# Side-chain swaps in a minibinder against a Streptomyces ParB domain protein

The target is a ParB N-terminal domain-containing protein from Streptomyces.

Target sequence: MTGGPPEPASVPTPPGQGSGSTAGDREFFQFLTFRWDVTRAKEIAAGITPVRLNPEPFYGLLSAIEINEQHAARVDITRPLLAVKIRDFDGAALIIDGWHRVARAQRDGITDLPVIVLDEAQEWEARVFGGTKTSSRKPNR

Starting binder: GMTLREAEELFKDFLAELAANGASDEEIEEAFEEVMEELGDFAQNPVIRAYFRSRLRQFLRRRAARQ

Predicted structure:
């Protein structure tokens, strides 16, 4: 499909903001050219004890994440966030699940949230594609 | 303001210009910082900056391998 209307339904564009999605029974999070299998990340996280962290370092990314403000007002902040340490980003941590809880923490002045942090090897296992991890299959045939 | 998609497109254009030109490492670093300035508030976020730095590192690694 080149250039003309009707455009939006036939060639999906990448999201302009980080976003979660569901395909079948699996939950995904996409951020720029990176995609994670959140369901797999949660399986890896099941044996990891959450730490208590101030969410303030994550607030700067909220404008880059798709947030539903009504959902953010209603989320259960006792459920741990999932953060992953990304080797391609020199070990920087990114939230891949729980962005609405981060948004609520910013709104309500909450300075202490439970977080499970996956190390770089665990992040790699949950990563679908991005950076140095290329997909062996063509996307979405 | 600029969307995340627009930031990605601007950076793709930057990499395409680097691919078309033979710039020194110093010139590339300077140009990278200029692009980060064009991204404005996005470039203040360390995760977003690290993402784009990783893109530049991959480009440079690939370029070096072709020489």
């Amino acid at each position: 499909m080149t250039g003309g209307p009707p455009e939006p339904a036939s060639v999906p564009t990448p999201p302009g903001q980080g976003s979660g999605s569901t395909a079948g029974d699996r939950e995904f999070f996409q951020f720029l050219t990176f995609r994670w299998d959140v369901t797999r990340a949660k399986e890896i996280a099941a044996g990891i004890t959450p730490v208590r962290l101030n969410p303030e370092p994550f607030y700067g990314l909220l404008s880059a994440i798709e947030i539903n403000e009504q959902h953010a007002a209603r989320v259960d902040i006792t459920r741990p966030l999932l953060a992953v340490k990304i080797r391609d980003f020199d070990g920087a941590a990114l939230i891949i699940d729980g962005w609405h809880r981060v948004a609520r923490a910013q709104r309500d002045g909450i300075t202490d949230l439970p977080v499970i942090v996956l190390d770089e090897a665990q992040e790699w296992e949950a990563r679908v594609f991005g950076g140095t991890k290329t997909s062996s299959r063509k996307p979405n045939r | 303001g600029m969307t995340l998609r627009e930031a990605e497109e601007l950076f793709k254009d930057f990499l395409a210009e680097l691919a078309a030109n033979g710039a020194s490492d110093e010139e590339i670093e300077e140009a990278f910082e200029e692009v980060m300035e064009e991204l404005g508030d996005f470039a203040q976020n360390p995760v977003i900056r690290a993402y784009f730095r990783s893109r530049l590192r991959q480009f440079l690694r690939r370029r070096a391998a072709r020489q």

Every structure and binding outcome here is a computed prediction, not a measurement.

## Design 1: valine 47 to aspartate, glutamine 58 to threonine

In binder helix 3, Val47 rests against target Leu61 and Phe89, while Gln58 hydrogen-bonds to the backbone of target Gly131. The double swap ranks far worse, leaving the starting binder as the baseline. No reliable bound arrangement emerges. Placing a charge against hydrophobic side chains is a plausible cause, though Thr58 may share the blame.

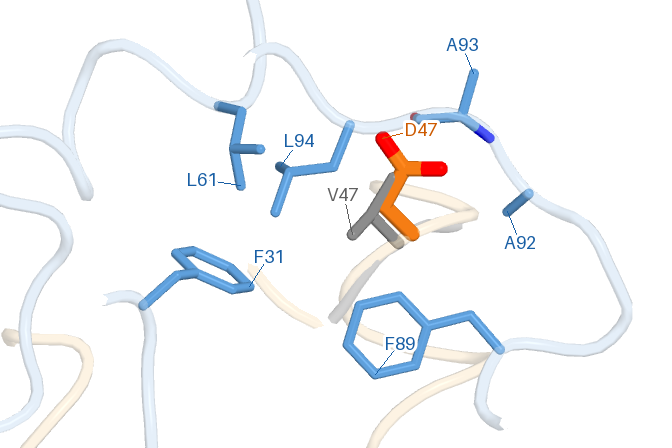
Valine 47 to aspartate, with the old side chain gray, the new one orange, and target residues including Leu61, Phe89 and Leu94 blue. Each close-up shows one of several predicted models, with close polar atoms joined by dashes; a bond that most other predictions lack is treated as absent in the text.

## Design 2: alanine 50 to glycine

Binder Ala50, in helix 3, sets its methyl group against target Phe89. The calculation favors the swap, and Gly50 enters the baseline. Glycine only grazes target Asp88 and Phe89. It usually destabilizes helices, so the gain may reflect relieved crowding, although the contacts do not establish this.

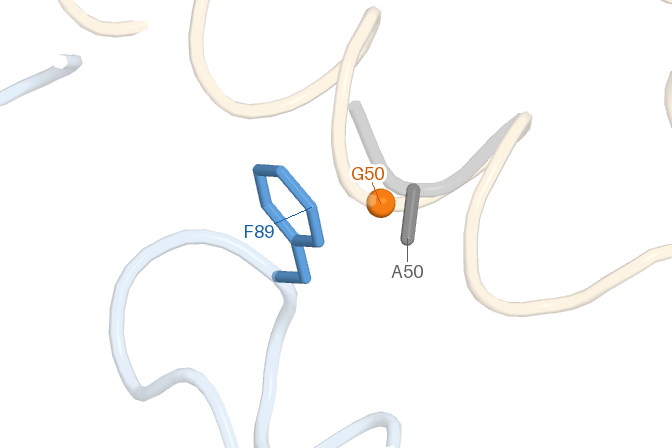
Alanine 50 to glycine, beside target Phe89.

## Design 3: tyrosine 51 to phenylalanine

Tyr51 of binder helix 3 contacts target Leu32, Thr33, Phe34 and Phe89, hydrogen-bonding to Thr33. Predicted binding is weaker, so tyrosine stays. Phenylalanine keeps the hydrophobic partners but loses Thr33, and binder Gln58 stops packing against target Gly131. The hydroxyl probably helps seat the ring in this baseline.

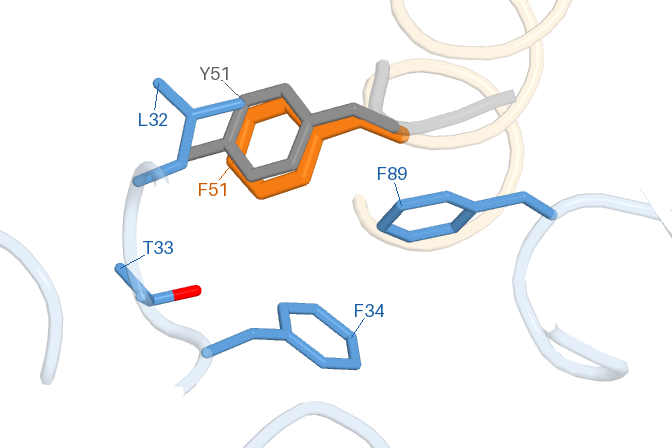
Tyrosine 51 to phenylalanine, with target Leu32, Thr33, Phe34 and Phe89.

## Design 4: serine 54 to phenylalanine

Binder Ser54, in helix 3, lies against target Asp88 and Phe89. The ranking hardly moves, and the baseline stands. The ring keeps both partners and adds target Gly131, but hydrogen bonds from binder Tyr51 and Gln58 disappear, as does binder Val47's contact with target Phe31. Gains and losses may cancel.

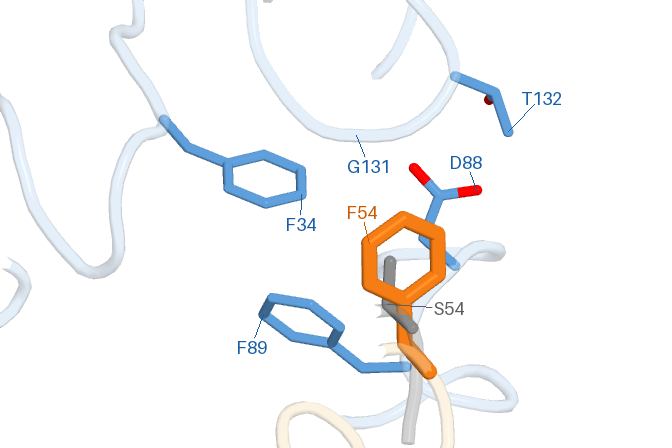
Serine 54 to phenylalanine, near target Phe34, Asp88, Phe89 and Gly131.

## Design 5: phenylalanine 42 to tryptophan, serine 54 to phenylalanine

Phe42, in a binder loop, brushes target Ser63 and Ala64, while binder Ser54 meets target Asp88 and Phe89. This pair ranks better and becomes the baseline.

Trp42 adds light contact with target Gly60 and Leu61, and Phe54 nestles among target Phe34, Asp88, Phe89 and Gly131. Binder Tyr51 and Gln58 again lose their hydrogen bonds. Since Phe54 alone is neutral, the broader tryptophan ring likely supplies the gain, by itself or in concert with Phe54.

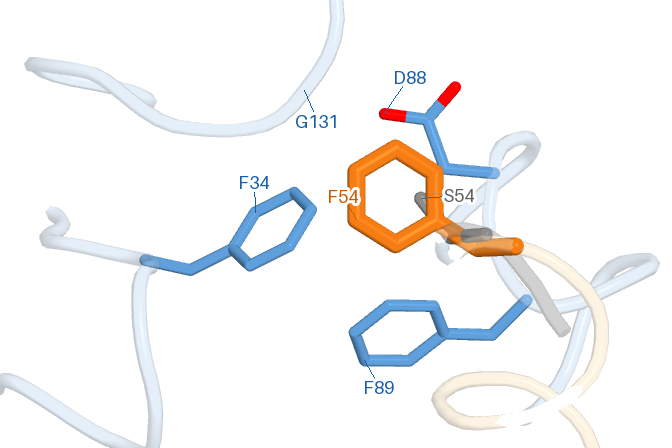
Serine 54 to phenylalanine, among target Phe34, Asp88, Phe89 and Gly131.

## Design 6: arginine 57 to leucine

From helix 3, binder Arg57 forms a salt bridge with target Asp90. The swap is predicted to be tolerated without benefit and is not kept. Leu57 has no lasting partner. Binder Ile48 gains target Leu32, while binder Phe54 loses target Phe34. The salt bridge may contribute little, or the repacking may compensate.

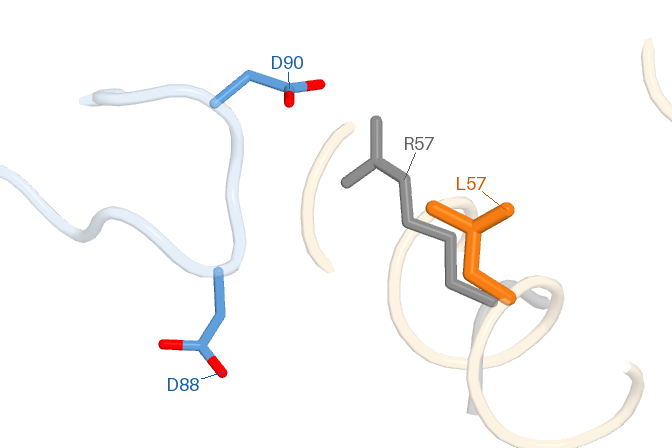
Arginine 57 to leucine, with target Asp88 and Asp90.

## Design 7: glutamate 8 to leucine, valine 35 to leucine

Glu8 in binder helix 1 skims target Pro15, Gly16 and Leu32, whereas Val35 in helix 2 makes no consistent target contact. Together the swaps are computed to be favorable, and both carry forward. Leu8 settles against target Pro14 and Leu32, while Leu35 remains off the interface. Leucine plausibly suits this nonpolar patch better than a carboxylate does, but neither swap is tested alone.

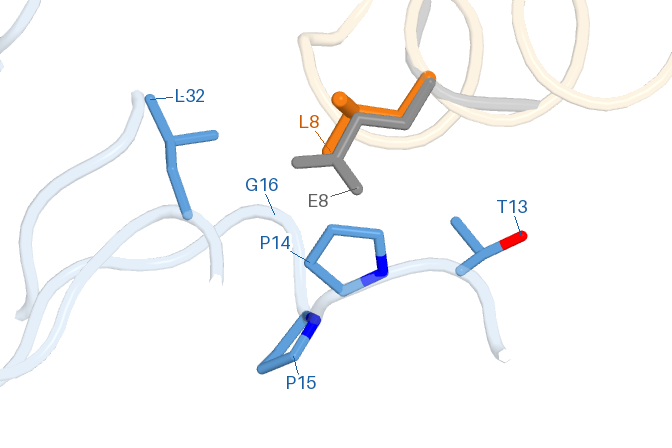
Glutamate 8 to leucine near target Pro14 and Leu32, with the old binder overlaid on the new pose.

## Design 8: leucine 4 to methionine, arginine 55 to phenylalanine

Binder Leu4, in helix 1, fits against target Gly16, Phe31 and Ala64, and binder Arg55, in helix 3, just reaches target Pro14. Predicted binding is much weaker, and both swaps are dropped.

The binder shifts, with Met4 meeting target Gln17, Phe31 and Leu32 and Phe55 finding no stable partner. Binder Val47 and Tyr51 gain contacts, but Leu8 leaves target Leu32 and Asn45 leaves target Leu61. Leucine's branched shape may help position the binder, though either swap could be responsible.

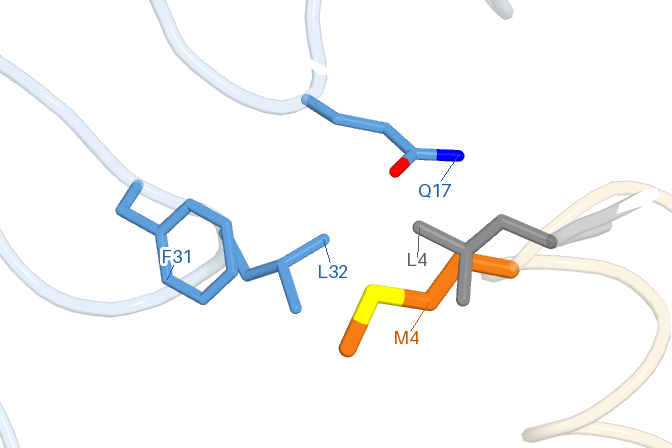
Leucine 4 to methionine near target Gln17, Phe31 and Leu32, with the old binder superimposed on the new pose.

## Design 9: asparagine 45 to isoleucine

The binder's loop residue Asn45 leans on target Leu61. This design ranks level with the baseline, which is retained. Ile45 contacts both Gly60 and Leu61 of the target, while binder Phe54 loses target Phe34, possibly offsetting the extra nonpolar packing.

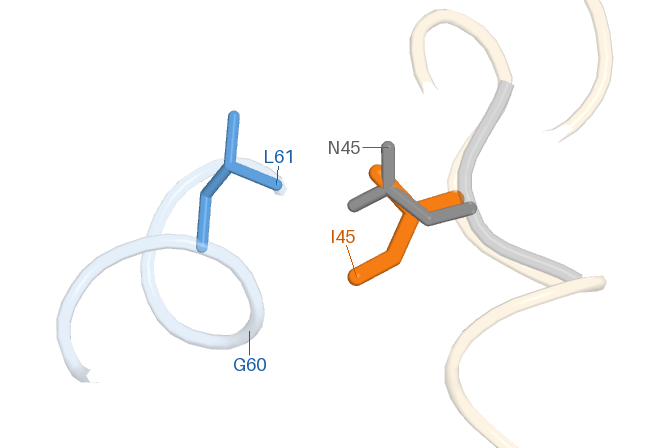
Asparagine 45 to isoleucine, beside target Gly60 and Leu61.

## Design 10: alanine 19 to leucine, phenylalanine 59 to tyrosine

Neither Ala19 in binder helix 1 nor Phe59 in helix 3 engages the target consistently. Predicted binding is essentially unchanged, so neither swap is adopted. Leu19 grazes target Glu7 and Ala9, and Tyr59 rests on target Pro8. These peripheral contacts may bury too little surface to matter.

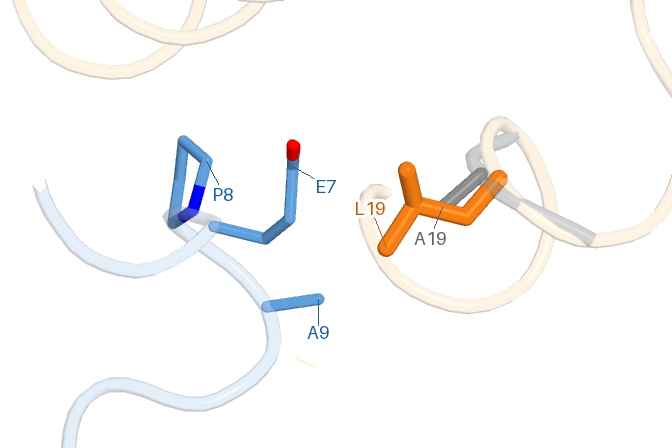
Alanine 19 to leucine, with target Glu7, Pro8 and Ala9.

## Design 11: tyrosine 51 to isoleucine

Binder Tyr51 now sits against target Leu32 and Phe89, without its earlier hydrogen bond. The calculation strongly disfavors the swap, and tyrosine remains. Ile51 touches target Phe31, Leu32 and Phe89, but the binder moves: its Leu4 loses target Gly16, and its Arg57 loses a hydrogen bond to the target's Asp88 backbone. A shorter, beta-branched side chain probably cannot hold the spacing that a ring provides, consistent with phenylalanine's milder penalty.

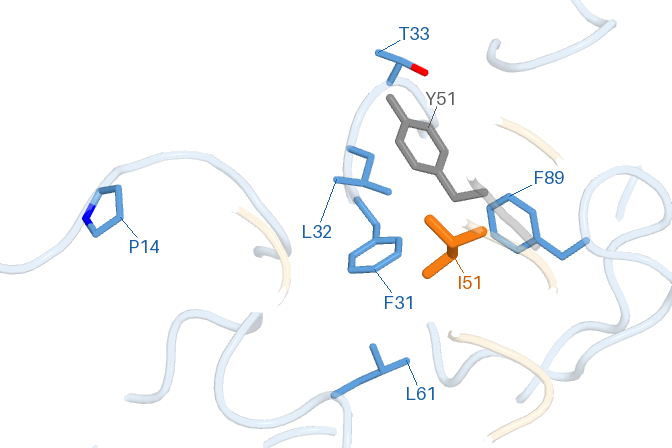
Tyrosine 51 to isoleucine, near target Phe31, Leu32, Thr33 and Phe89.

## Design 12: leucine 4 to phenylalanine, phenylalanine 54 to leucine

Binder Leu4 contacts target Gly16, Phe31 and Ala64, while binder Phe54 spans target Phe34, Asp88, Phe89 and Gly131. The exchange is predicted to be damaging and is discarded.

Phe4 adds target Leu32, but Leu54 retains only Phe34. Binder Pro46 gains target Ala92, while binder Leu8, Val47 and Arg57 lose interactions with target Leu32, Leu61 and Asp88, respectively. Crowding at position 4, underfilling at position 54, or both could explain the decline.

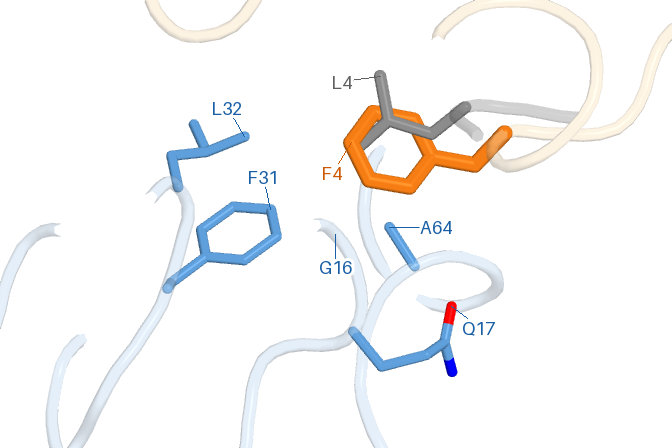
Leucine 4 to phenylalanine, among target Gly16, Phe31, Leu32 and Ala64.

## Design 13: arginine 5 to serine, arginine 66 to serine

Arg5 in binder helix 1 lightly meets target Pro14, Pro15 and Gly16, and Arg66 in helix 3 brushes target Glu7. The pair is computed to be neutral, and the baseline holds. Ser5 stays faintly in touch with Pro15 and Gly16, while Ser66 disengages. Neither arginine appears to contribute much.

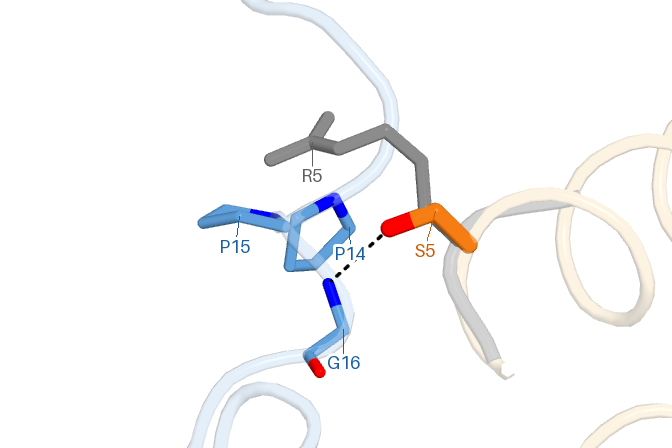
Arginine 5 to serine, beside target Pro14, Pro15 and Gly16.

## Design 14: arginine 62 to alanine, arginine 66 to methionine

Both arginines lie late in binder helix 3, in glancing contact with target Glu7. The design ranks about the same and is set aside. Neither replacement maintains a target contact, suggesting that loose charge pairing here is dispensable.

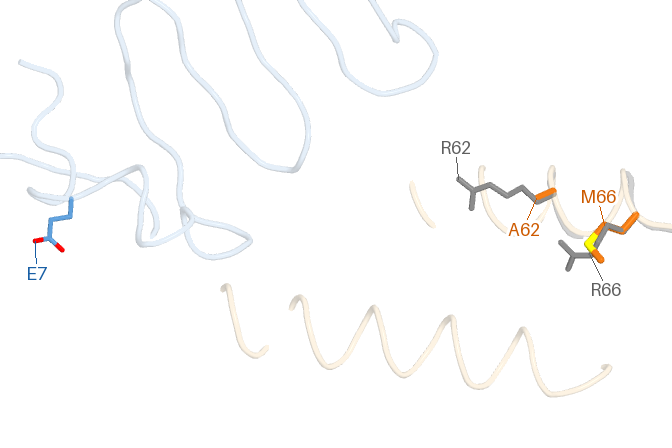
Arginine 62 to alanine and arginine 66 to methionine, with target Glu7.

## Design 15: leucine 4 to threonine, proline 46 to isoleucine

Binder Leu4 bridges target Gly16, Phe31 and Ala64, while Pro46 at the start of binder helix 3 skims target Phe89 and Ala92. The result ranks far worse, leaving the baseline intact.

In a shifted pose, Thr4 keeps only Ala64 and Ile46 presses on Ala92, while binder Val47 and Tyr51 pick up target Phe31 and Phe34, respectively. Threonine may be too small and polar for its site, although removing proline could also alter the start of the helix.

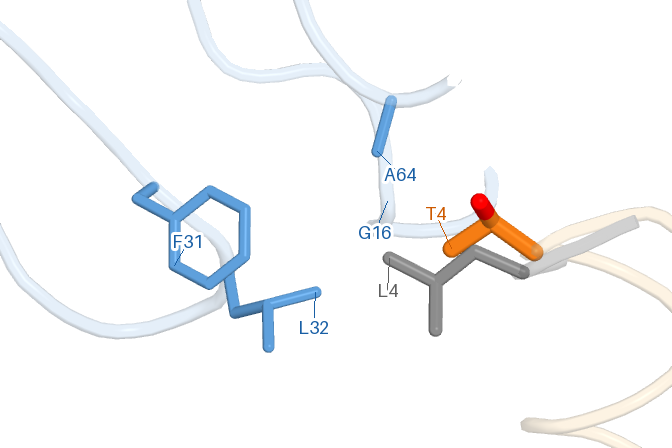
Leucine 4 to threonine, with target Gly16, Phe31, Leu32 and Ala64.

## Design 16: alanine 16 to leucine

Ala16 in binder helix 1 has no regular target partner. The calculation shows no clear preference, so alanine stays. Leu16 reaches target Ala9, but this small patch seems to offer little, as in design 10.

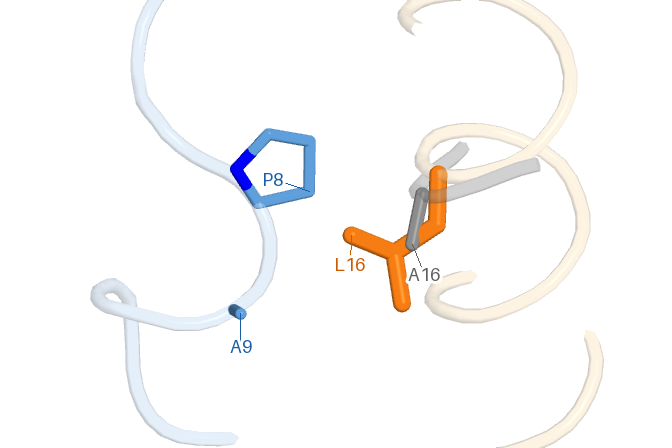
Alanine 16 to leucine, near target Pro8 and Ala9.

## The best design and what the predictions favor

Design 7 is the overall best and ranks far better than the start. It carries Leu8, Leu35, Trp42, Gly50 and Phe54.

Final binder: GMTLREALELFKDFLAELAANGASDEEIEEAFEELMEELGDWAQNPVIRGYFRFRLRQFLRRRAARQ

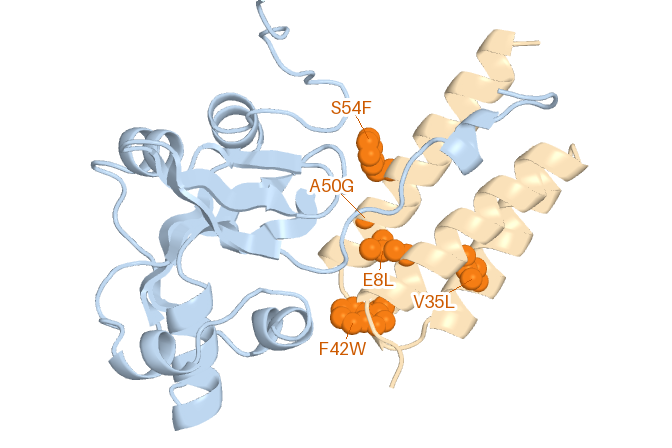
The final complex, with the target pale blue, the binder pale orange, and side chains that differ from the start as orange spheres.

The confidently modeled interface is mostly hydrophobic. From binder helix 1, Leu4 covers target Gly16, Phe31 and Ala64, and Leu8 covers target Pro14 and Leu32. From helix 3, Val47 and Ile48 together engage target Phe31, Leu61, Phe89 and Leu94, while Tyr51 and Phe54 both meet target Phe89. Binder Asn45 also touches target Leu61. Polar links join binder Glu9 to target Thr13 and binder Arg57 to target Asp88 and Asp90, though Arg57 appears replaceable.

The predictions favor a binder with leucines at 4 and 8, aliphatic side chains at 47 and 48, glycine at 50, tyrosine at 51, and tryptophan at 42 alongside phenylalanine at 54. Position 48 is untested, and the evidence for 4, 8 and 47 comes from paired swaps. The calculations argue against losing the ring at 51 and, less certainly, against replacing Leu4 or putting a charge at 47. Extra contact with target Glu7 through Ala9 brings no predicted benefit.